The target is L,D-transpeptidase.

Target sequence: MARALAKALRTNRRQIATELIVREVKPRVTPANFGPVVIIFRGSNKLTLFDGPTVVQTFGVATGSSEYPTPLGNYSVATKQMNPWWIPPPDSDWAKDEEPVPPGPGNPLGTRWMGLTAPLVGIHGTPDAASIGYSRSHGCIRMRVPEAEWLFDRISVGTPVLIVSA

Starting binder sequence: QFDFDFDELEEIAESFSSPEELFVALFAKFQSYAQAYMDDDGDEDEAKEFTQRFFKKMAELLAELENR

Computed backbone of the complex, before any changes:
């Protein structure tokens, strides 16, 4: 037990989706990428899913605080993971003393992780619904758990994710 | 609010015969415009509406290419 857990932790020293999956990924521009597109309006704390020209759904989200702003840019989904372990970012000043959290209630990532090509940034669920609509994260995009699960089922690795200042 | 010349997309479409390459070119134009102009002064609802209009034009141009 202890040896298997230690091995898992060494493999996931960063958020489980971030280090192993954050790669140089040029957006794969295909008809599939035209279908689902995610736009995150950082200033408004909103996330909208487009299917081609159709707005499918808009969600309130939490984005990074002014101290840890969510980085603007044109990204893609680099990885997807159900029921993730949360591995504190080892180089962060806000998480360096935290212990890894297994999947389940209270996990800071909720039940779904959608890692982006932006380093250490992802879209994920949160047990802290009070943060939704505010810029209170350390850079990631937080969603209510059922809404993150809904989005997870409708996007793929390579789906474009734009983060704009509006 | 967002001032974009959609005739530019028609000009871009004239240069491509591959739907995939046309999509790449059109979407790159959208991405560049979004980062430059969907800024702190922008309204999220207006940005959404502009995006729908832009994507609708992209879909039209891709469909026209498929039918040539």
């Amino acid at each position: 037990m202890a040896r298997a857990l230690a091995k898992a932790l060494r493999t996931n020293r960063r958020q489980i989706a971030t280090e192993l999956i954050v790669r140089e990924v040029k957006p794969r521009v295909t008809p599939a990428n035209f279908g689902p597109v995610v736009i995150i309006f950082r200033g408004s704390n909103k996330l909208t899913l487009f299917d081609g020209p159709t707005v499918v759904q808009t969600f309130g989200v939490a984005t990074g605080s002014s101290e840890y702003p969510t980085p603007l840019g044109n990204y893609s989904v680099a990885t997807k993971q159900m029921n993730p372990w949360w591995i504190p970012p080892p180089d962060s000043d806000w998480a360096k003393d935290e212990e890894p959290v297994p999947p389940g209630p209270g996990n800071p990532l909720g039940t779904r992780w959608m890692g982006l090509t932006a380093p250490l940034v992802g879209i994920h669920g949160t047990p802290d619904a009070a943060s939704i609509g505010y810029s209170r994260s350390h850079g990631c995009i937080r969603m209510r758990v059922p809404e993150a699960e809904w989005l997870f089922d409708r996007i793929s690795v390579g789906t474009p994710v734009l983060i704009v200042s509006a | 609010q967002f001032d974009f010349d959609f005739d530019e997309l028609e000009e871009i479409a004239e240069s491509f015969s591959s739907p995939e390459e046309l999509f790449v070119a059109l979407f790159a134009k959208f991405q560049s415009y979004a980062q430059a102009y969907m800024d702190d002064d922008g309204d999220e609802d207006e940005a959404k509406e502009f995006t729908q209009r832009f994507f609708k034009k992209m879909a039209e141009l891709l469909a026209e290419l498929e039918n040539r």

All the structures and binding effects below are computed predictions, not bench measurements.

## Round 1: F55Y

Adding F55Y to the binder should make binding far weaker. F55, in helix 3, nestles among target F34, V37, F50, G52 and P53. With tyrosine the binder docks differently, and Y55 meets target V37, P160 and L162. The original, largely nonpolar pocket probably has no good place for a hydroxyl. F55 stays.

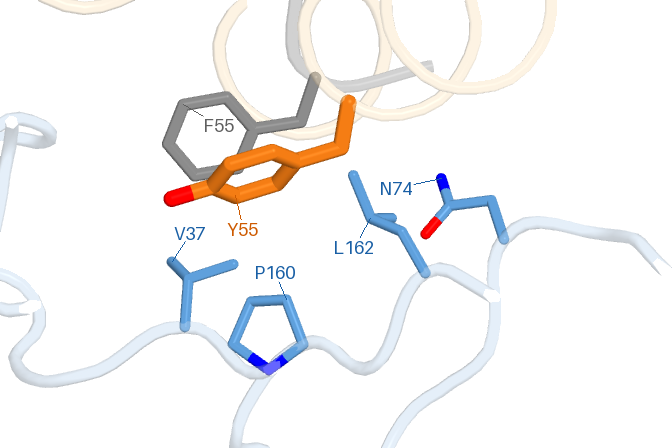
F55Y with target V37, N74, P160 and L162, showing the old side chain overlaid in gray, the new one in orange and target residues in blue. In every panel, a dashed line is a polar contact in that particular model; some don't hold up in repeat predictions, and the text doesn't count them.

## Round 2: F30L

The F30L variant's predicted affinity for the target drops sharply. F30, in helix 2, rests against target I39 and L162, whereas the leucine variant cannot be placed reliably on the target. Leucine is still hydrophobic, so the ring's reach or flat shape is likely what matters. The edit is dropped.

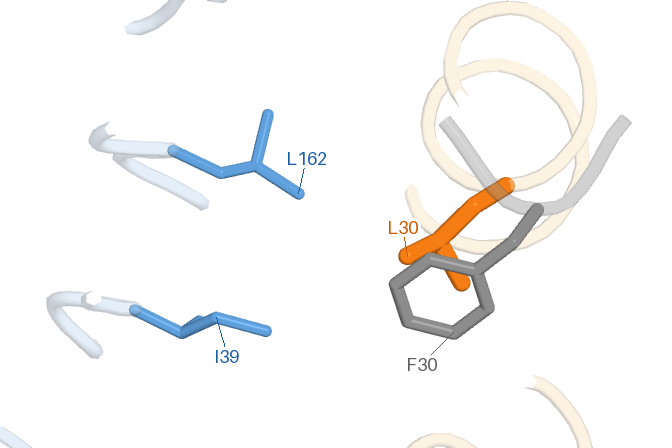
F30L beside target I39 and L162.

## Round 3: F27G

If F27G is engineered into this binder, the target is expected to find it a much looser partner. F27, also in helix 2, covers target V37, P160 and L162, and without it no clear binding mode emerges. Glycine removes the side chain and tends to destabilize helices, either of which could explain the loss. F27 is kept.

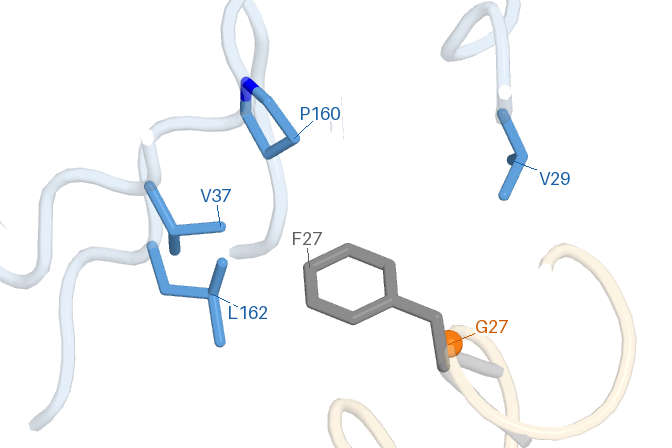
F27G laid onto the earlier pose, with target V29, V37, P160 and L162.

## Round 4: E20H, F30L and F55L

Adding E20H, F30L and F55L together should weaken binding greatly. E20, in helix 2, only grazes target V29, while F30 lies against target I39 and L162 and F55 fills the pocket around target F50. The variant has no dependable docking position. F30L is damaging enough alone, so this says little about the other edits. None is kept.

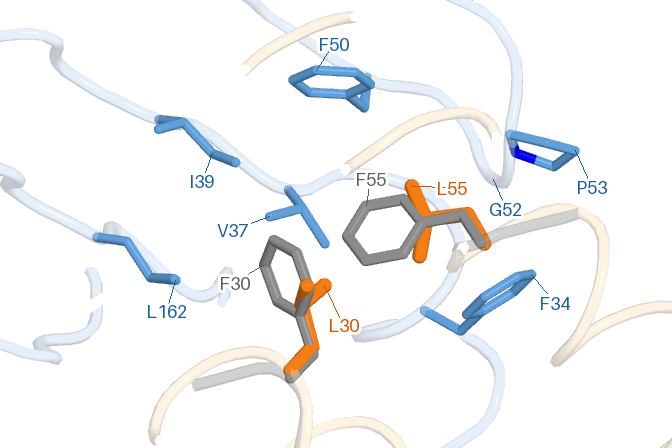
F55L and F30L laid onto the earlier pose, with target residues including F34, I39, F50 and L162.

## Round 5: F23V, F55Y and K56R

With F23V, F55Y and K56R, computed affinity falls steeply. The binder sits differently: position 23, in helix 2, leaves target V29 and F34 for I39, F41 and F50. In helix 3, Y55 moves from the F55 pocket to target P160 and L162, and position 56 brushes target N74 instead of P53. The move of Y55 echoes round 1, so F55Y may be sufficient to explain the loss. The starting binder remains the best design so far.

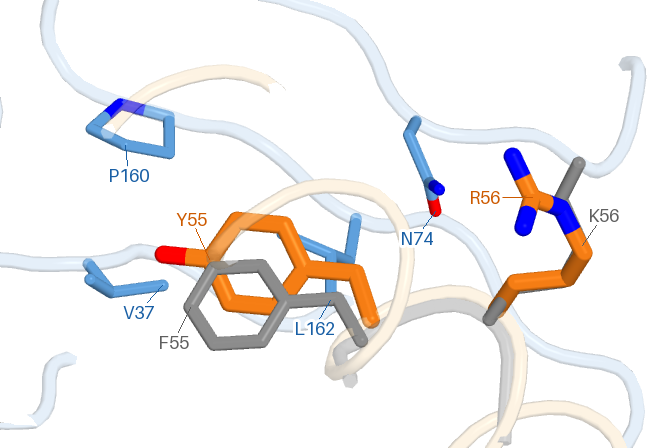
F55Y and K56R, with the old binder overlaid, near target V37, N74, P160 and L162.

## Round 6: E44R

Engineer in E44R, and the target is predicted to find the binder a looser partner. E44, in helix 3, lies against target F41, S44 and K46. The variant adopts another orientation, with R44 beside target P27, V29 and N33. Putting a positive charge near target K46 plausibly disfavors the original arrangement. E44 stays.

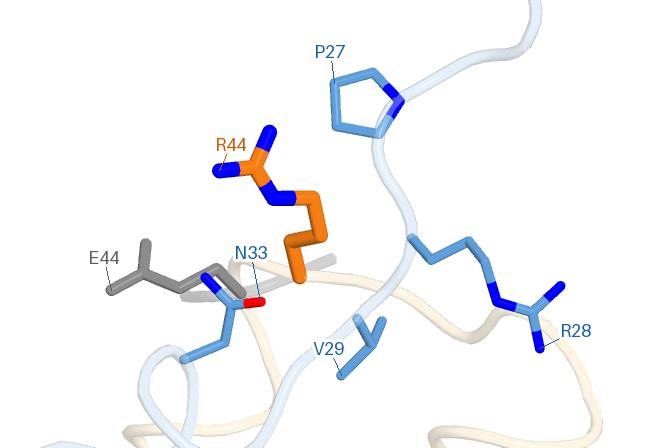
E44R, with the old binder overlaid, near target P27, R28, V29 and N33.

## Round 7: E20R

Adding E20R should make binding much weaker. E20 has only a glancing contact with target V29, yet the arginine variant finds no well-defined place on the target. The contacts do not explain so large an effect. The edit is discarded.

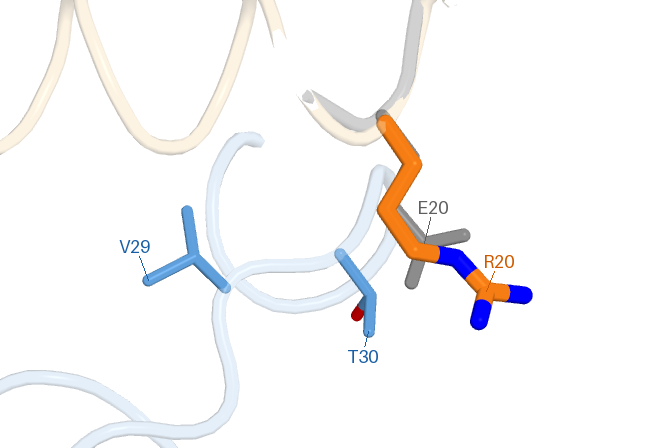
E20R laid onto the earlier pose, with target V29 and T30.

## Round 8: Q31N, Q35T and F55Y

The variant carrying Q31N, Q35T and F55Y shows a large decrease in modelled affinity. In helix 2, Q31 touches target N74 and L162, while Q35 hydrogen-bonds to target N74 and the backbone of G73 and I163. After the edits, the binder's placement is uncertain. Shorter side chains may not reach those partners, but F55Y is already harmful alone, so their share is unknown. All are dropped.

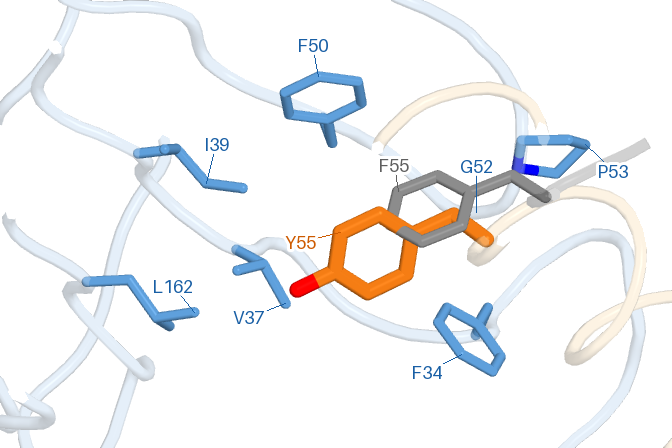
F55Y among target F34, V37, I39, F50, G52, P53 and L162.

## Round 9: A34G

If A34G goes into the binder, the target should find it a far looser partner. A34, in helix 2, just skims target L162 and V164, and the glycine variant yields no trustworthy complex. With so little direct contact at stake, a less stable helix is a reasonable guess at the cause. A34 stays.

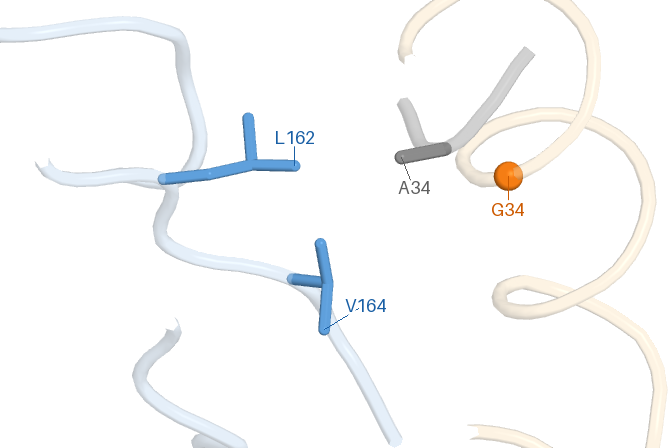
A34G beside target L162 and V164.

## Round 10: T51M

Adding T51M is expected to weaken binding severely. T51, in helix 3, tucks against target I39 and F50, but with methionine the binder no longer docks convincingly. Those neighbors are hydrophobic, so the likely problem is size: there may be no room for a long side chain. T51 is retained.

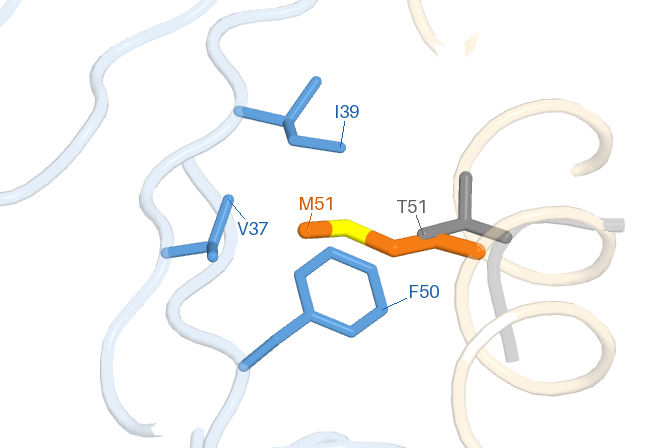
T51M laid onto the earlier pose, with target V37, I39 and F50.

## Round 11: A34G, D39S and E44Q

With A34G, D39S and E44Q, predicted affinity decreases greatly. Beforehand, A34 lightly touches target L162 and V164, loop residue D39 grazes target S165 and A166, and E44 meets target F41, S44 and K46. Afterward, no reliable interface can be described. A34G alone could account for this, leaving the effect of removing the negative charges unresolved. Nothing carries forward.

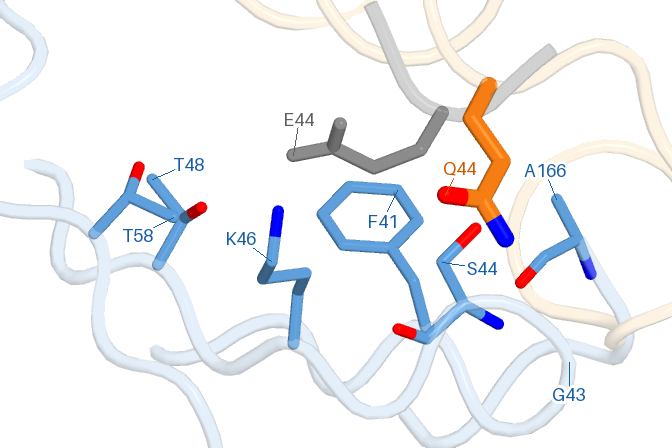
E44Q laid onto the earlier pose, with target residues including F41, S44 and K46.

## Round 12: F27Y, M38F and D40N

If F27Y, M38F and D40N are built in together, the binder is predicted to be a much looser partner. Y27 keeps target V37 and P160 but loses L162. In the loop, F38 still covers target V164 and keeps the backbone hydrogen bond to A166, though not to S165. N40 loses the hydrogen bond D40 makes to target S165.

Binder Q35 also gives up its bonds to target G73 and N74. The polar network seems to have slipped, though no single edit can be blamed. The set is rejected.

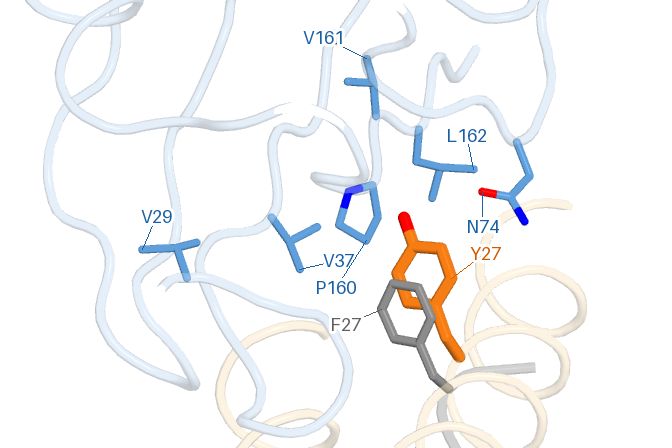
F27Y with target V29, V37, N74, P160, V161 and L162.

## Round 13: M38F

Adding M38F alone should make binding tighter. Like methionine, F38 leans on target V164 and makes backbone hydrogen bonds with target S165 and A166. Elsewhere, binder K48 loses its packing against target T48 and F50.

No new partner explains the gain, though a rigid ring may cover target V164 better than a flexible chain does. The result also points to F27Y, D40N or the combination as the trouble in round 12. The M38F variant becomes the best design so far.

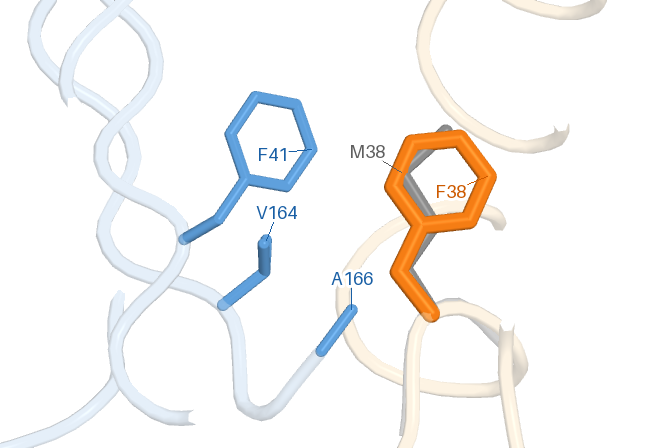
M38F beside target F41, V164 and A166.

## Round 14: F55I

The F55I variant's computed affinity is far below that of the best design so far. F55 spans target F34, V37, F50, G52 and P53, whereas isoleucine leaves the binding mode unresolved. A smaller, branched side chain probably cannot fill that space. Together with F55Y, this suggests the pocket needs both an aromatic shape and a nonpolar tip. F55 stays.

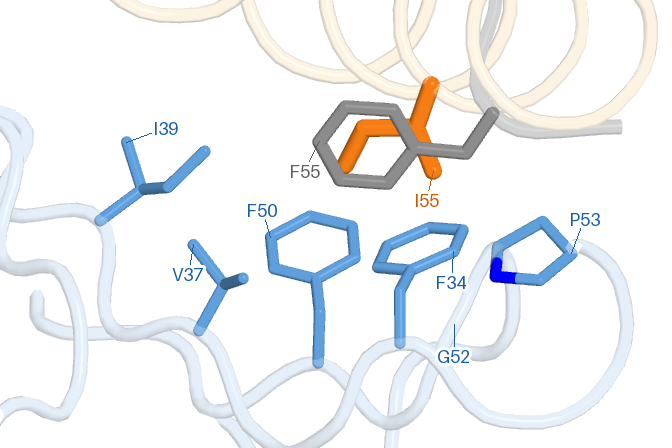
F55I among target F34, V37, I39, F50, G52 and P53.

## Round 15: F23Y, V24N and A36S

If F23Y, V24N and A36S are engineered in, the target is expected to find the binder a tighter partner. All lie in helix 2. In the best design so far, F23 touches only target F34, while Y23 also reaches V29, restoring a contact seen in the starting binder. Positions 24 and 36 have no consistent target contact before or after.

Tyrosine's extra reach is a plausible contributor, but the edits are not tested separately. All three carry forward alongside M38F.

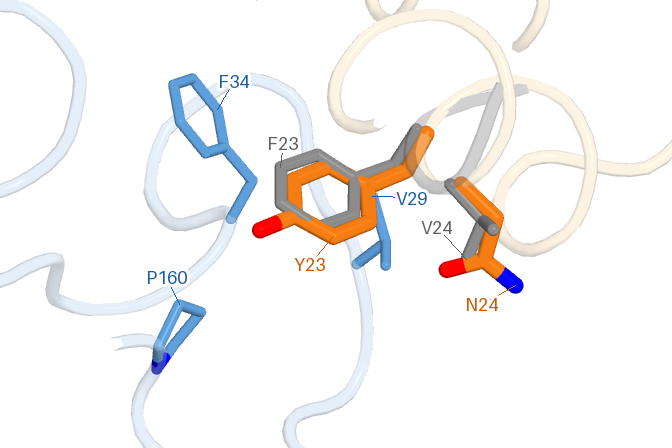
F23Y and V24N with target V29, F34 and P160.

## Round 16: Q35E

Adding Q35E should make binding far weaker. Q35 hydrogen-bonds to target N74 and the backbone of G73 and I163, while E35 holds no lasting contact. Glutamine's amide can donate hydrogen bonds to backbone carbonyls and a carboxylate cannot, which likely explains the difference.

The disturbance spreads: F30 loses target I39, Q31 loses target L162, and F38 loses its backbone bond to target S165. D40 gains a salt bridge to target R42 and a hydrogen bond to G43, apparently too little to compensate. Q35 is kept.

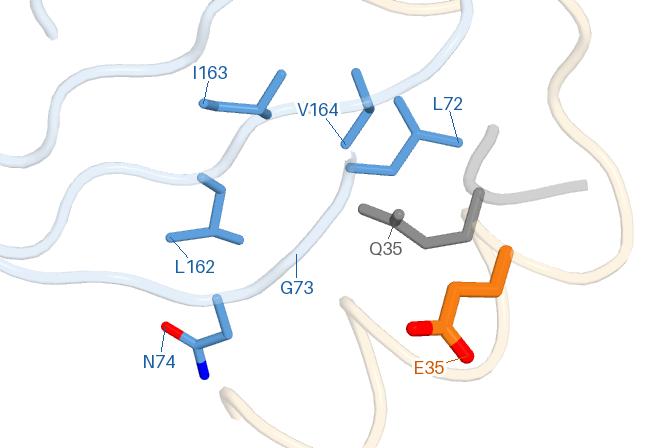
Q35E with target L72, G73, N74, L162, I163 and V164.

## Round 17: K48V

The K48V variant's predicted affinity is roughly maintained. K48, in helix 3, now lies against target F41 and F50 and hydrogen-bonds to target T58. Valine keeps the aromatic neighbors but loses the bond, and binder E44 stops packing against target K46. Nonpolar contact may therefore be most of what lysine offers here. With no clear gain, K48 stays.

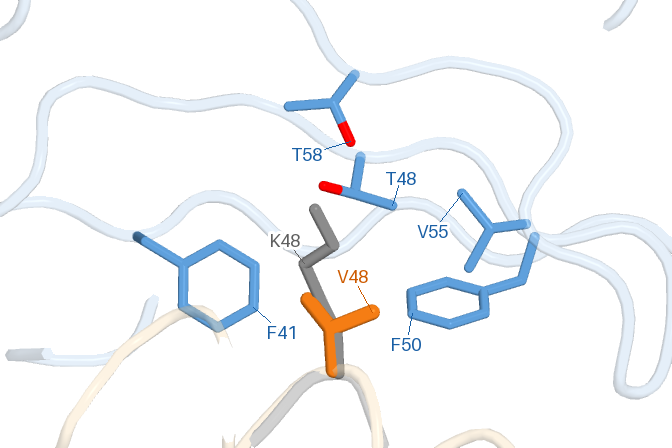
K48V with target F41, T48, F50, V55 and T58.

## Round 18: F27R, Q31L and E44K

With F27R, Q31L and E44K engineered in, the target should find the binder a much looser partner. R27 retains target P160 but loses V37 and L162. L31 keeps target N74 and L162 and adds G73. K44 touches only target S44, giving up F41 and the salt bridge E44 makes with target K46.

Binder Q35 loses its bonds to target G73 and N74, while A34, F38 and D40 gain contacts with target V164, A166 and R42, respectively. A charge on a hydrophobic patch and repulsion from target K46 are both plausible causes, but cannot be separated. None of the edits is kept.

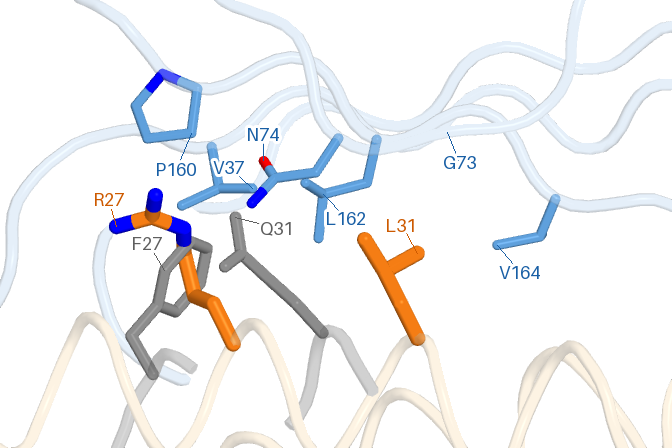
F27R and Q31L with target V37, G73, N74, P160, L162 and V164.

## Round 19: E20D

Adding E20D should make binding about the same. Either side chain merely brushes target V29, and binder K48 picks up a contact with target T48. Set beside E20R, this hints that charge matters more than exact length here, although no charged partner is evident. E20 is retained.

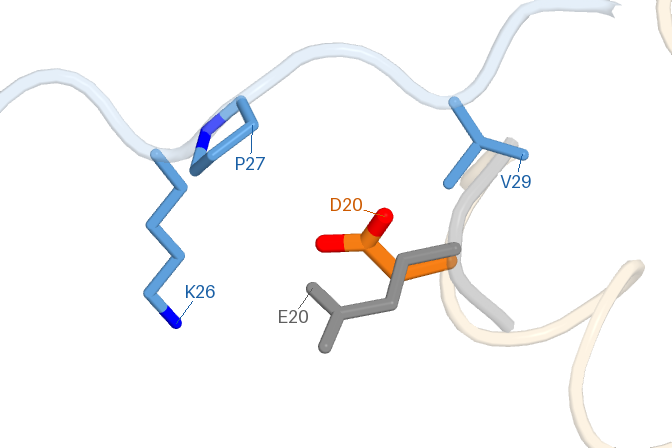
E20D near target K26, P27 and V29.

## The resulting design

The best design overall carries F23Y, V24N, A36S and M38F, and is predicted to bind far better than the starting binder, with a confidently modelled interface.

Final sequence: QFDFDFDELEEIAESFSSPEELYNALFAKFQSYAQSYFDDDGDEDEAKEFTQRFFKKMAELLAELENR

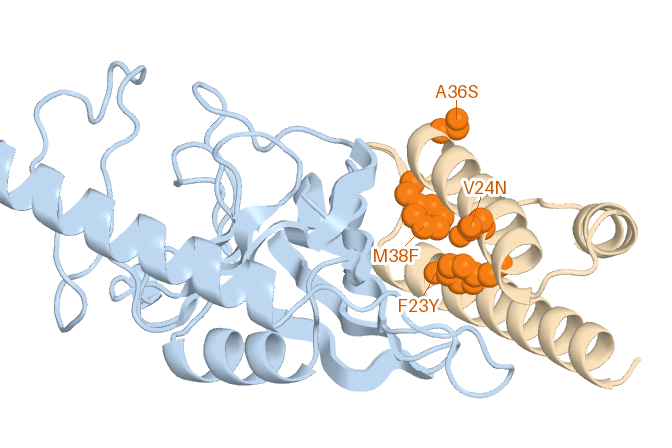
The final complex, with the target in pale blue, the binder in pale orange and side chains that differ from the start as orange spheres.

## What this target wants

The predictions favor aromatic side chains laid across the target's hydrophobic strands. That means phenylalanine at binder position 27 over target V37, P160 and L162, at 30 over target I39 and L162, and at 55 in the pocket around target F34, V37 and F50. Phenylalanine is also preferred to methionine at loop position 38, against target V164. Y23, against target V29 and F34, is favored as part of a set with N24 and S36.

Around that core, they favor Q35 for hydrogen bonding to the target backbone, a loop that pairs with target S165 and A166 through F38 and D40, and an acidic E44 beside target K46. Compact A34 and T51 and an acidic residue at 20 appear worth keeping, while position 48 accepts lysine or valine.

They disfavor shrinking the core phenylalanines, adding a hydroxyl at 55, putting glycine at 27 or 34, lengthening position 51 to methionine, replacing Q35 with glutamate, and placing arginine at 20 or 44.